# Side-chain swaps in an antibody Fv against a DUF427 domain-containing protein

The target is a DUF427 domain-containing protein from Alphaproteobacteria: MFVASLGDTVIAKSEDCLVIENNIYFPENDVKTEYLFQTETLTRCPWKGMATYFDIKTMENSVKDGAWSYLRPKSKAKRIKGHIAFWKDVVVKELPAN

The starting Fv, with heavy (HC) and light (LC) chains each numbered sequentially, is: VH: QVQLVQSGAEVKKPGASVKVSCKASGYTFTNDDIQWVRQAPGQGLEWMGEIVPGVDAIEYTENFKDRVTMTRDTSTSTVYMELSSLRSEDTAVYYCARGLSYTRISVSKGVWGQGTLVTVSS VL: DIQMTQSPSSLSASVGDRVTITCGASENIGYALNWYQQKPGKAPKLLIYGAKKLYDGVPSRFSGSGSGTDFTLTISSLQPEDFATYYCQNELSPVSTFGQGTKVEIK

All structures and binding effects described here come from computation, and none has been measured.

## Round 1: HC D32->Y

HC D32, in CDR-H1, only grazes target P46. With tyrosine in its place, computed binding goes up, and the variant becomes the current lead. HC Y32 makes no lasting contact with the target, so the contacts do not explain the gain.

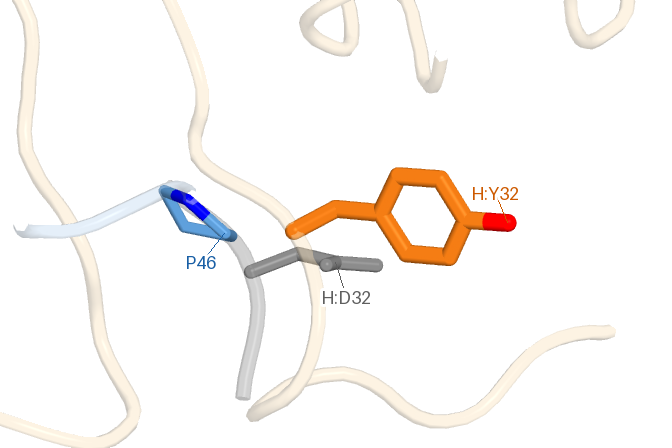
HC D32->Y near target P46, with the old side chain in gray, the new one in orange and the target in blue. Here and below, any dashes link polar atoms that lie close in one sampled model; only those that persist from model to model count as bonds in the text.

## Round 2: HC N31->D

The neighboring HC N31 also sits at the fringe of target P46. Computed binding is essentially unchanged, and the swap is not kept. The aspartate stays just as peripheral, which may be why its charge matters little. Elsewhere, LC S93 gains a hydrogen bond to the backbone of target M50.

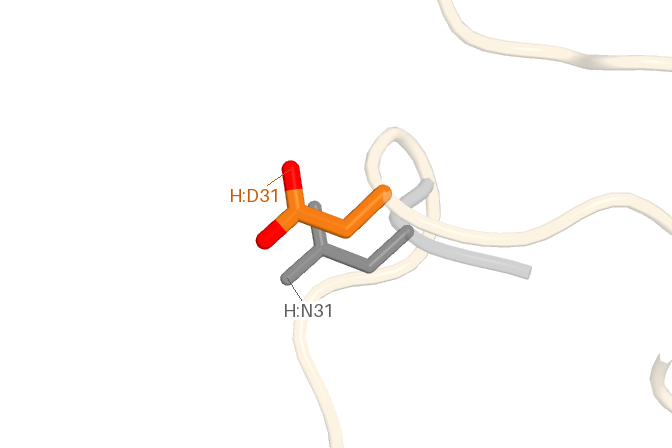
HC N31->D, with no target residue near enough to be drawn.

## Round 3: HC Y102->H + LC Y31->V + LC S93->R + LC P94->L

HC Y102, in CDR-H3, lies against target L42, T43, R44 and M50. LC Y31 covers target T39 and E40, LC S93 brushes target R72, and LC P94 rests on target R72 and K74.

The variant is predicted to bind far more weakly and is dropped. It cannot be placed reliably on the target, so its contacts are unknown. Shrinking the interface tyrosines is a plausible cause, but no swap is isolated.

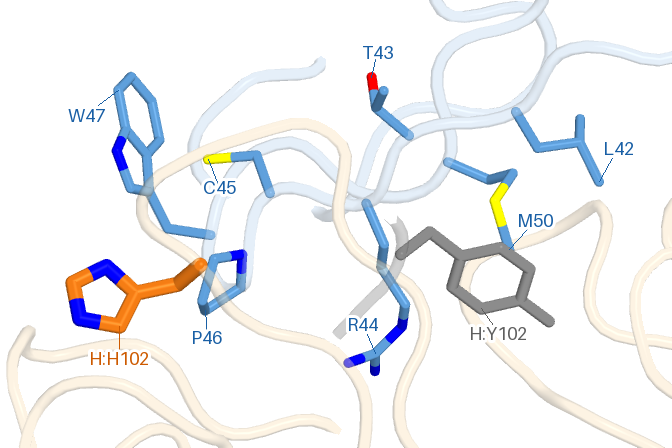
HC Y102->H, overlaid on the earlier design's pose, with target L42 through W47 and M50.

## Round 4: HC V52->T + LC Y31->F + LC E91->F + LC P94->A

HC V52 touches target P46, LC Y31 meets target T39 and E40, and LC P94 meets target R72 and K74. LC E91 forms a salt bridge with target R44 and leans on M50.

Computed binding holds about level, and the current lead stays. HC T52 adds a hydrogen bond to target K74, LC F31 keeps the tyrosine's contacts, and LC A94 retains only target K74. LC F91 trades the salt bridge for nonpolar contact with target L42, while CDR-H3 rearranges its hold on target R44. Gains and losses may cancel.

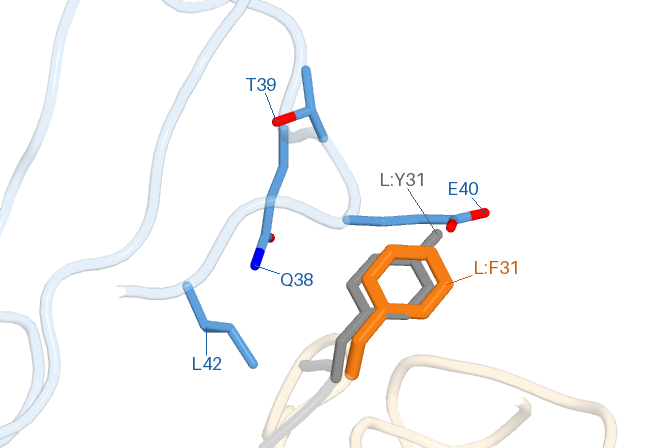
LC Y31->F beside target Q38, T39, E40 and L42.

## Round 5: HC D33->G + HC L100->P + LC G50->P + LC L92->I

Target R44 forms a salt bridge with HC D33 and a hydrogen bond with the backbone of HC L100. LC G50 hardly reaches target L42, and LC L92 sits against target M50 and R72.

These swaps are predicted to destabilize the complex severely and are discarded. HC P100 touches target R44 and LC P50 touches target L42, but that salt bridge and hydrogen bond are gone, and LC I92 keeps only target M50. A new glycine and two prolines may also distort the loops.

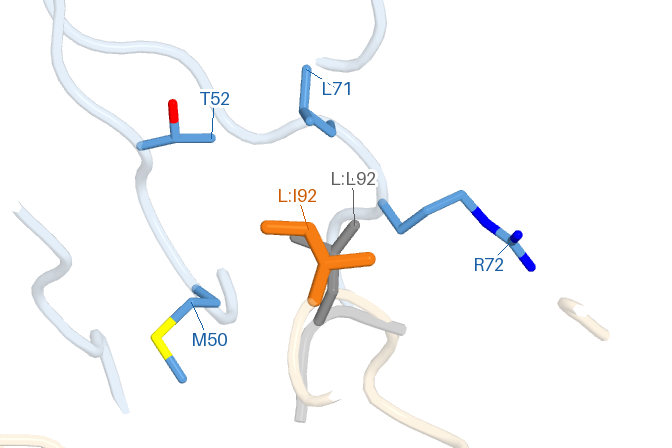
LC L92->I among target M50, T52, L71 and R72.

## Round 6: HC R104->L

HC R104, in CDR-H3, makes only glancing contact with target W87. Leucine is predicted to bind about equally well and is not adopted. It settles against target T43, Y53 and W87, and HC Y102 gains a backbone hydrogen bond with target R44. This partly aromatic patch appears to accept a nonpolar side chain, though the added contact brings no clear benefit.

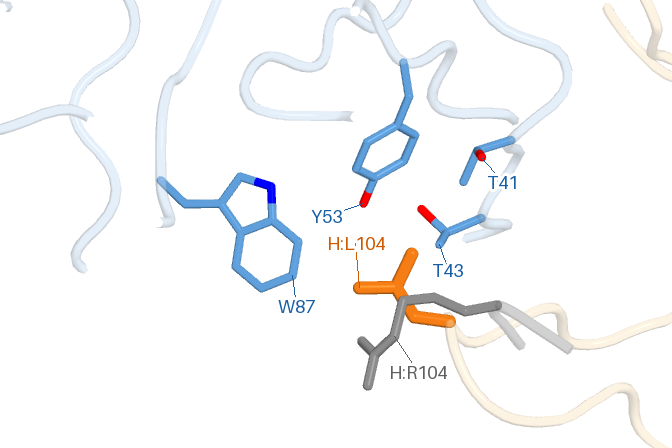
HC R104->L facing target T41, T43, Y53 and W87.

## Round 7: HC V52->T + HC S101->N + HC I105->D + LC L92->F

HC V52 rests on target P46, and LC L92 on target M50 and R72. Neither HC S101 nor HC I105 holds a steady contact in the current lead.

The combination is predicted to bind more tightly, and all four swaps are carried forward. HC T52 hydrogen-bonds to the backbone of target P46 and reaches W47, while HC N101 also meets target P46. LC F92 lies against target L71 and R72, HC D105 stays clear of the target, and HC Y102 gains its backbone bond with target R44. A closer fit around target P46 and a ring beside R72 may both help, but their shares cannot be separated.

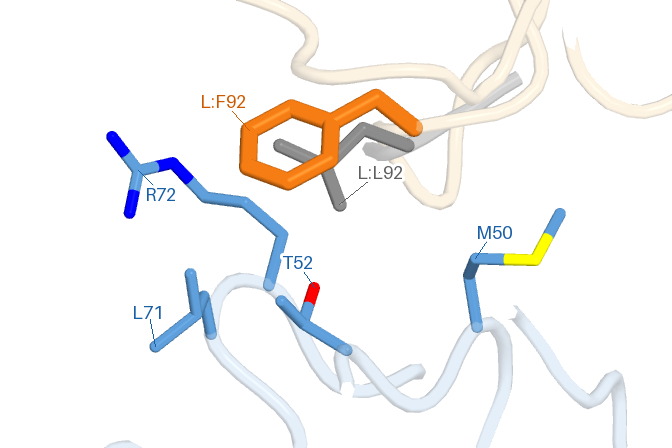
LC L92->F with target M50, T52, L71 and R72.

## Round 8: HC V55->S + LC F92->W

HC V55, in CDR-H2, contacts target W47 through its side chain and hydrogen-bonds to K76 through its backbone. LC F92 covers target L71 and R72.

Computed binding goes down, so the current lead stands. HC S55 keeps the backbone bond but loses target W47, whereas LC W92 extends onto target M50 and T52. The cost may come from uncovering target W47, from crowding by the larger ring, or from both.

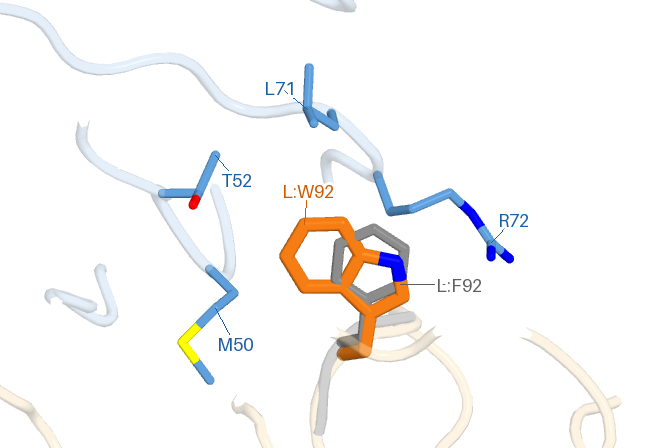
LC F92->W next to target M50, T52, L71 and R72.

## Round 9: HC D33->W + HC T52->M + LC E27->Q + LC P94->Q

HC D33 now forms salt bridges with target R44 and K74, as LC E27 does with target R72. HC T52 engages target P46 and W47, and LC P94 touches target R72 and K74.

A steep fall in computed binding rules this set out. HC W33 reaches target P46 and K74, and LC Q27 hydrogen-bonds to target R72, but neither can pair charges. HC M52 keeps only packing with target P46, and LC Q94 engages only target K74. Weaker charge pairing and lost contact with target W47 probably outweigh the new hydrogen bonds.

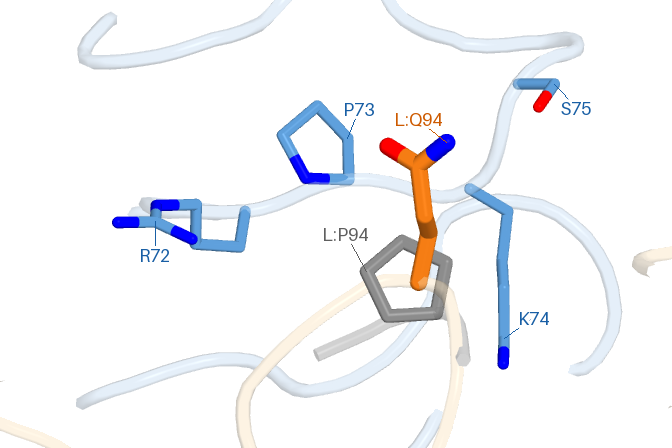
LC P94->Q along target R72, P73, K74 and S75.

## Round 10: HC D56->E + LC G30->Y

HC D56 skims target K76, and LC G30 skims target Q38. The pair leaves computed binding about where it was and is not retained. HC E56 remains marginal, while LC Y30 reaches target Q38 and L71. That added contact may be too exposed to contribute much.

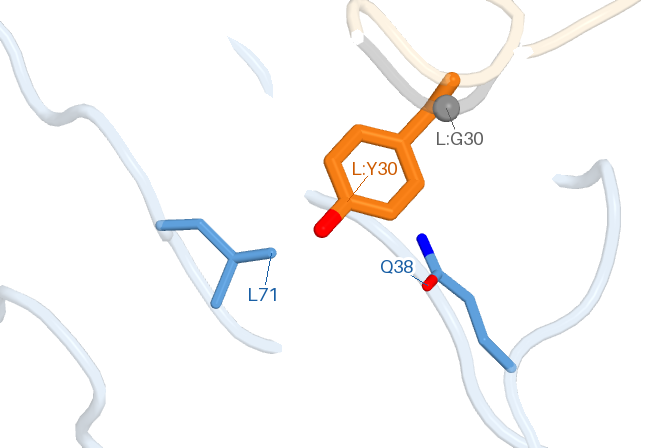
LC G30->Y near target Q38 and L71.

## Round 11: HC N31->T + HC D33->S

HC N31 lies at the edge of target P46, and HC D33 pairs with target R44 and K74. The predicted stability of the complex hardly moves, and the current lead is unchanged.

HC T31 stays peripheral, and HC S33 only brushes target R44, P46 and K74. The aspartate's salt bridges thus seem dispensable, perhaps because HC E50 and LC E91 still supply negative charge nearby.

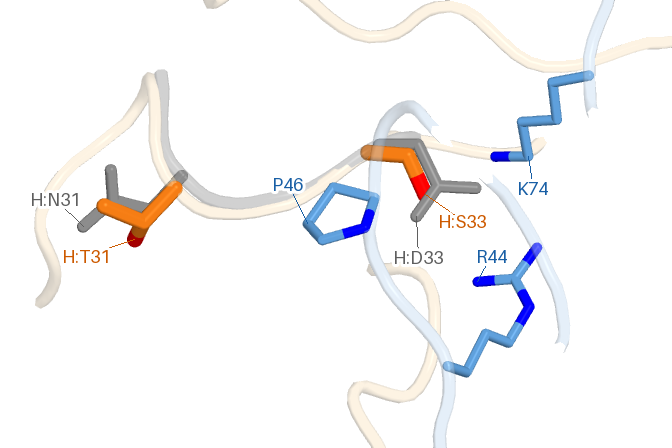
HC N31->T + HC D33->S with target R44, P46 and K74.

## Round 12: HC L100->Q + LC P94->Y

The backbone of HC L100 hydrogen-bonds to target R44, and LC P94, in CDR-L3, sits against target R72 and K74. Computed binding drops sharply, and neither swap is kept.

HC Q100 preserves the backbone bond, while LC Y94 touches target K74 but not R72. So small a change in contacts hardly explains the loss. The leucine may support the shape of CDR-H3, or tyrosine may be too bulky at LC 94.

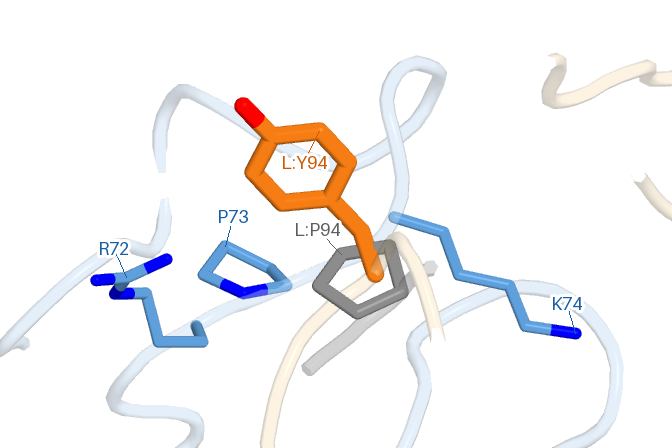
LC P94->Y beside target R72, P73 and K74.

## Round 13: HC Y32->R + HC D33->P + HC Y102->F + LC Y31->N

HC Y32 grazes target P46, and HC D33 pairs with target R44 and K74. HC Y102 spans target L42, T43, R44 and M50, with a backbone bond to R44. LC Y31 covers target T39 and E40.

Much weaker binding is predicted, and the variant is set aside. HC F102 loses target L42 and the backbone bond, LC N31 loses target T39, HC P33 forms no salt bridge, and HC R32 finds no steady partner. Unchanged residues also slip off target P46, W47 and M50, which suggests a broad shift in fit that cannot be assigned to one swap.

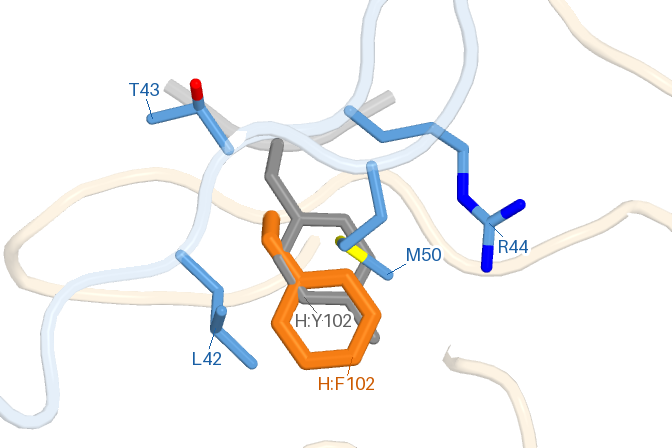
HC Y102->F against target L42, T43, R44 and M50.

## Round 14: HC D33->V + HC D56->S + HC L100->F + LC F92->Y

HC D33 bridges to target R44 and K74, HC D56 skims target K76, and the HC L100 backbone bonds to target R44. LC F92 rests on target L71 and R72.

The set is predicted to destabilize the complex greatly and is rejected. LC Y92 keeps the same partners, but HC V33 and HC S56 have no steady ones, and HC F100 loses the backbone bond. CDR-H2 also lets go of target W47 and its hydrogen bond to P46, so the heavy-chain swaps may have displaced the loops.

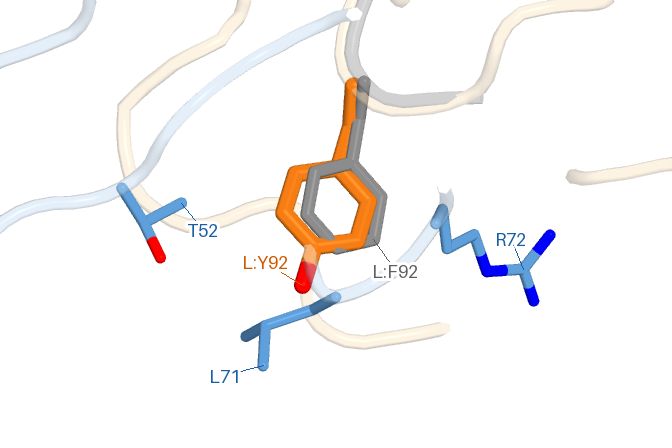
LC F92->Y with target T52, L71 and R72.

## Round 15: HC V55->Y + HC T103->W

HC V55 lies on target W47 and bonds through its backbone to K76, while HC T103 scarcely meets target L42 and T43. This pair is predicted to bind more weakly, and the current lead remains.

HC Y55 keeps those contacts and adds a hydrogen bond to target W47, and HC W103 stays marginal. The contacts do not account for the decline, although either large ring could strain its loop.

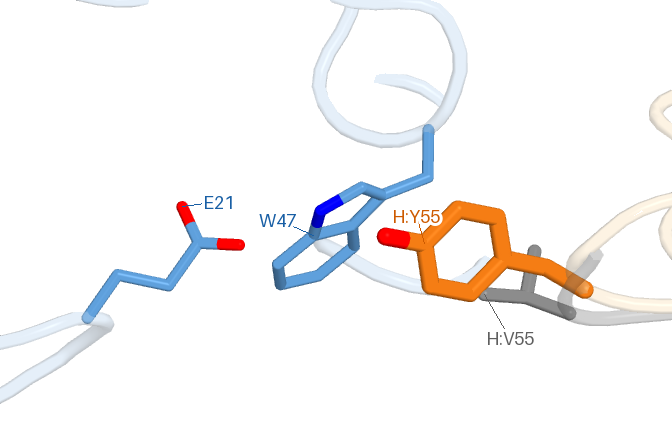
HC V55->Y near target E21 and W47.

## Round 16: HC N101->I + HC R104->I

In the current lead, HC N101 touches target P46, and HC R104 lies against target T41 and W87. The two isoleucines are predicted to stabilize the complex, and both are carried forward.

HC I101 stays on target P46, while HC I104 fits against target T43, Y53 and W87. Burying nonpolar side chains against proline and aromatic rings is a likely benefit. Leucine at HC 104 reaches the same patch without a gain in round 6, so HC I101, isoleucine's branching or the changed background may matter.

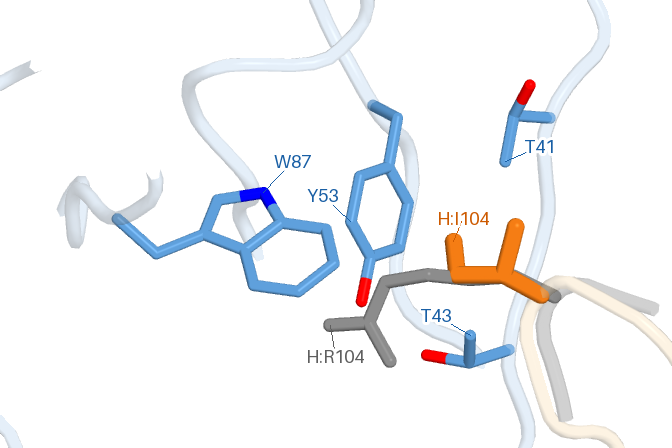
HC R104->I facing target T41, T43, Y53 and W87.

## Round 17: HC D33->T + HC E50->D + HC T103->P + HC I104->M

HC D33 and HC E50 each form salt bridges with target R44 and K74. HC T103 brushes target L42 and T43, and HC I104 contacts target T43, Y53 and W87.

Computed binding goes down by a wide margin, and the swaps are dropped. The shorter HC D50 reaches only target K74, HC T33 and HC P103 are marginal, and HC M104 leaves its patch. HC Y102 also loses its backbone bond to target R44. Withdrawing both acids from that arginine may be costly, and proline may bend CDR-H3 out of position.

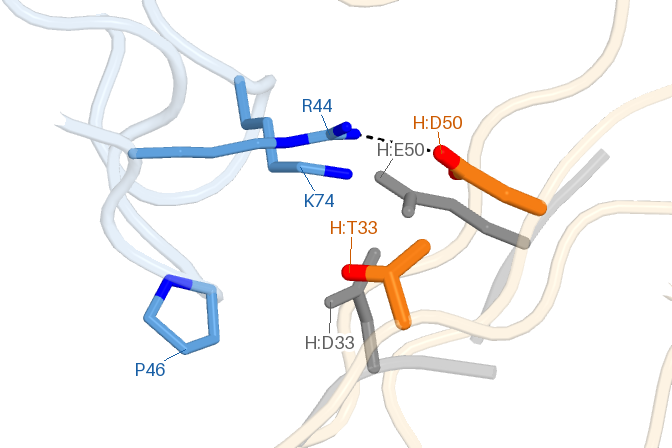
HC D33->T + HC E50->D with target R44, P46 and K74.

## Round 18: HC G99->D

HC G99, at the base of CDR-H3, is just within reach of target R44. With aspartate there, the Fv is predicted to bind more weakly, and glycine is retained.

HC D99 does form a salt bridge with target R44, but HC T52 loses its hydrogen bond to target P46, and LC E91 comes off target M50. Another acid probably crowds a site already rich in negative charge.

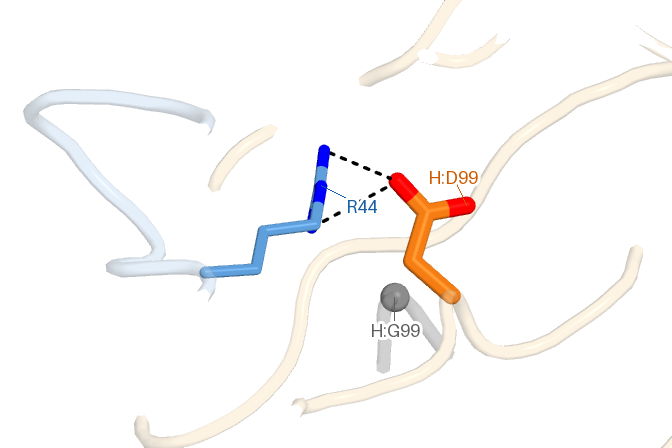
HC G99->D beside target R44.

## The resulting design and what the target favors

The best design is the lead from round 16, which is predicted to bind far more tightly than the starting Fv. It carries HC D32->Y + HC V52->T + HC S101->I + HC R104->I + HC I105->D + LC L92->F.

Its sequence is: VH: QVQLVQSGAEVKKPGASVKVSCKASGYTFTNYDIQWVRQAPGQGLEWMGEITPGVDAIEYTENFKDRVTMTRDTSTSTVYMELSSLRSEDTAVYYCARGLIYTIDSVSKGVWGQGTLVTVSS VL: DIQMTQSPSSLSASVGDRVTITCGASENIGYALNWYQQKPGKAPKLLIYGAKKLYDGVPSRFSGSGSGTDFTLTISSLQPEDFATYYCQNEFSPVSTFGQGTKVEIK

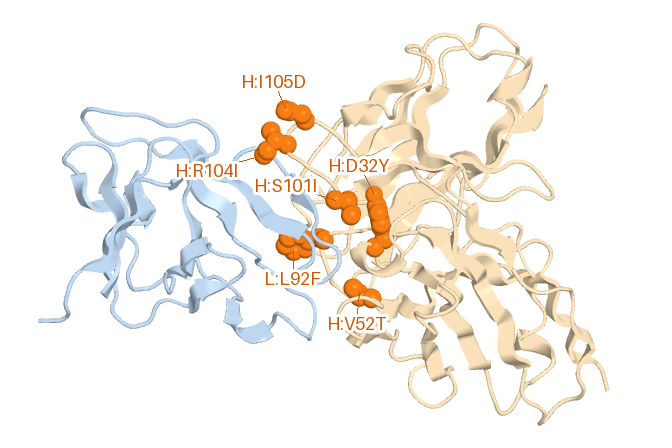
The whole final complex, with the target in pale blue, the binder in pale orange and side chains that differ from the start as orange spheres.

The predictions favor acids facing the target's basic residues: HC E50 and HC D33 at target R44 and K74, LC E91 at target R44, and LC E27 at target R72. Not all appear essential, since variants carrying HC S33 or LC F91 hold level. HC E59 adds hydrogen bonding to target S75, and LC K52 pairs with target E40.

Around these charges, the preferred side chains are mostly nonpolar and closely sized. HC Y102 lies along the target strand from L42 to R44, flanked by HC I101 on target P46 and HC I104 on target T43, Y53 and W87. Small branched residues, HC T52 and HC V55, suit the target's P46 and W47 loop. Aromatic rings fit at LC 31, over target T39 and E40, and at LC 92, where phenylalanine meets target L71 and R72. Tyrosine is favored over aspartate at HC 32 despite little direct contact.

The predictions disfavor an extra acid at HC 99. On evidence from combined swaps only, they also argue against replacing HC E50, V55, L100 or Y102, placing large residues at LC 94, or adding prolines to the binding loops. New contacts alone often fail to raise computed binding, and the favored designs preserve the existing hold on target R44, P46 and W47.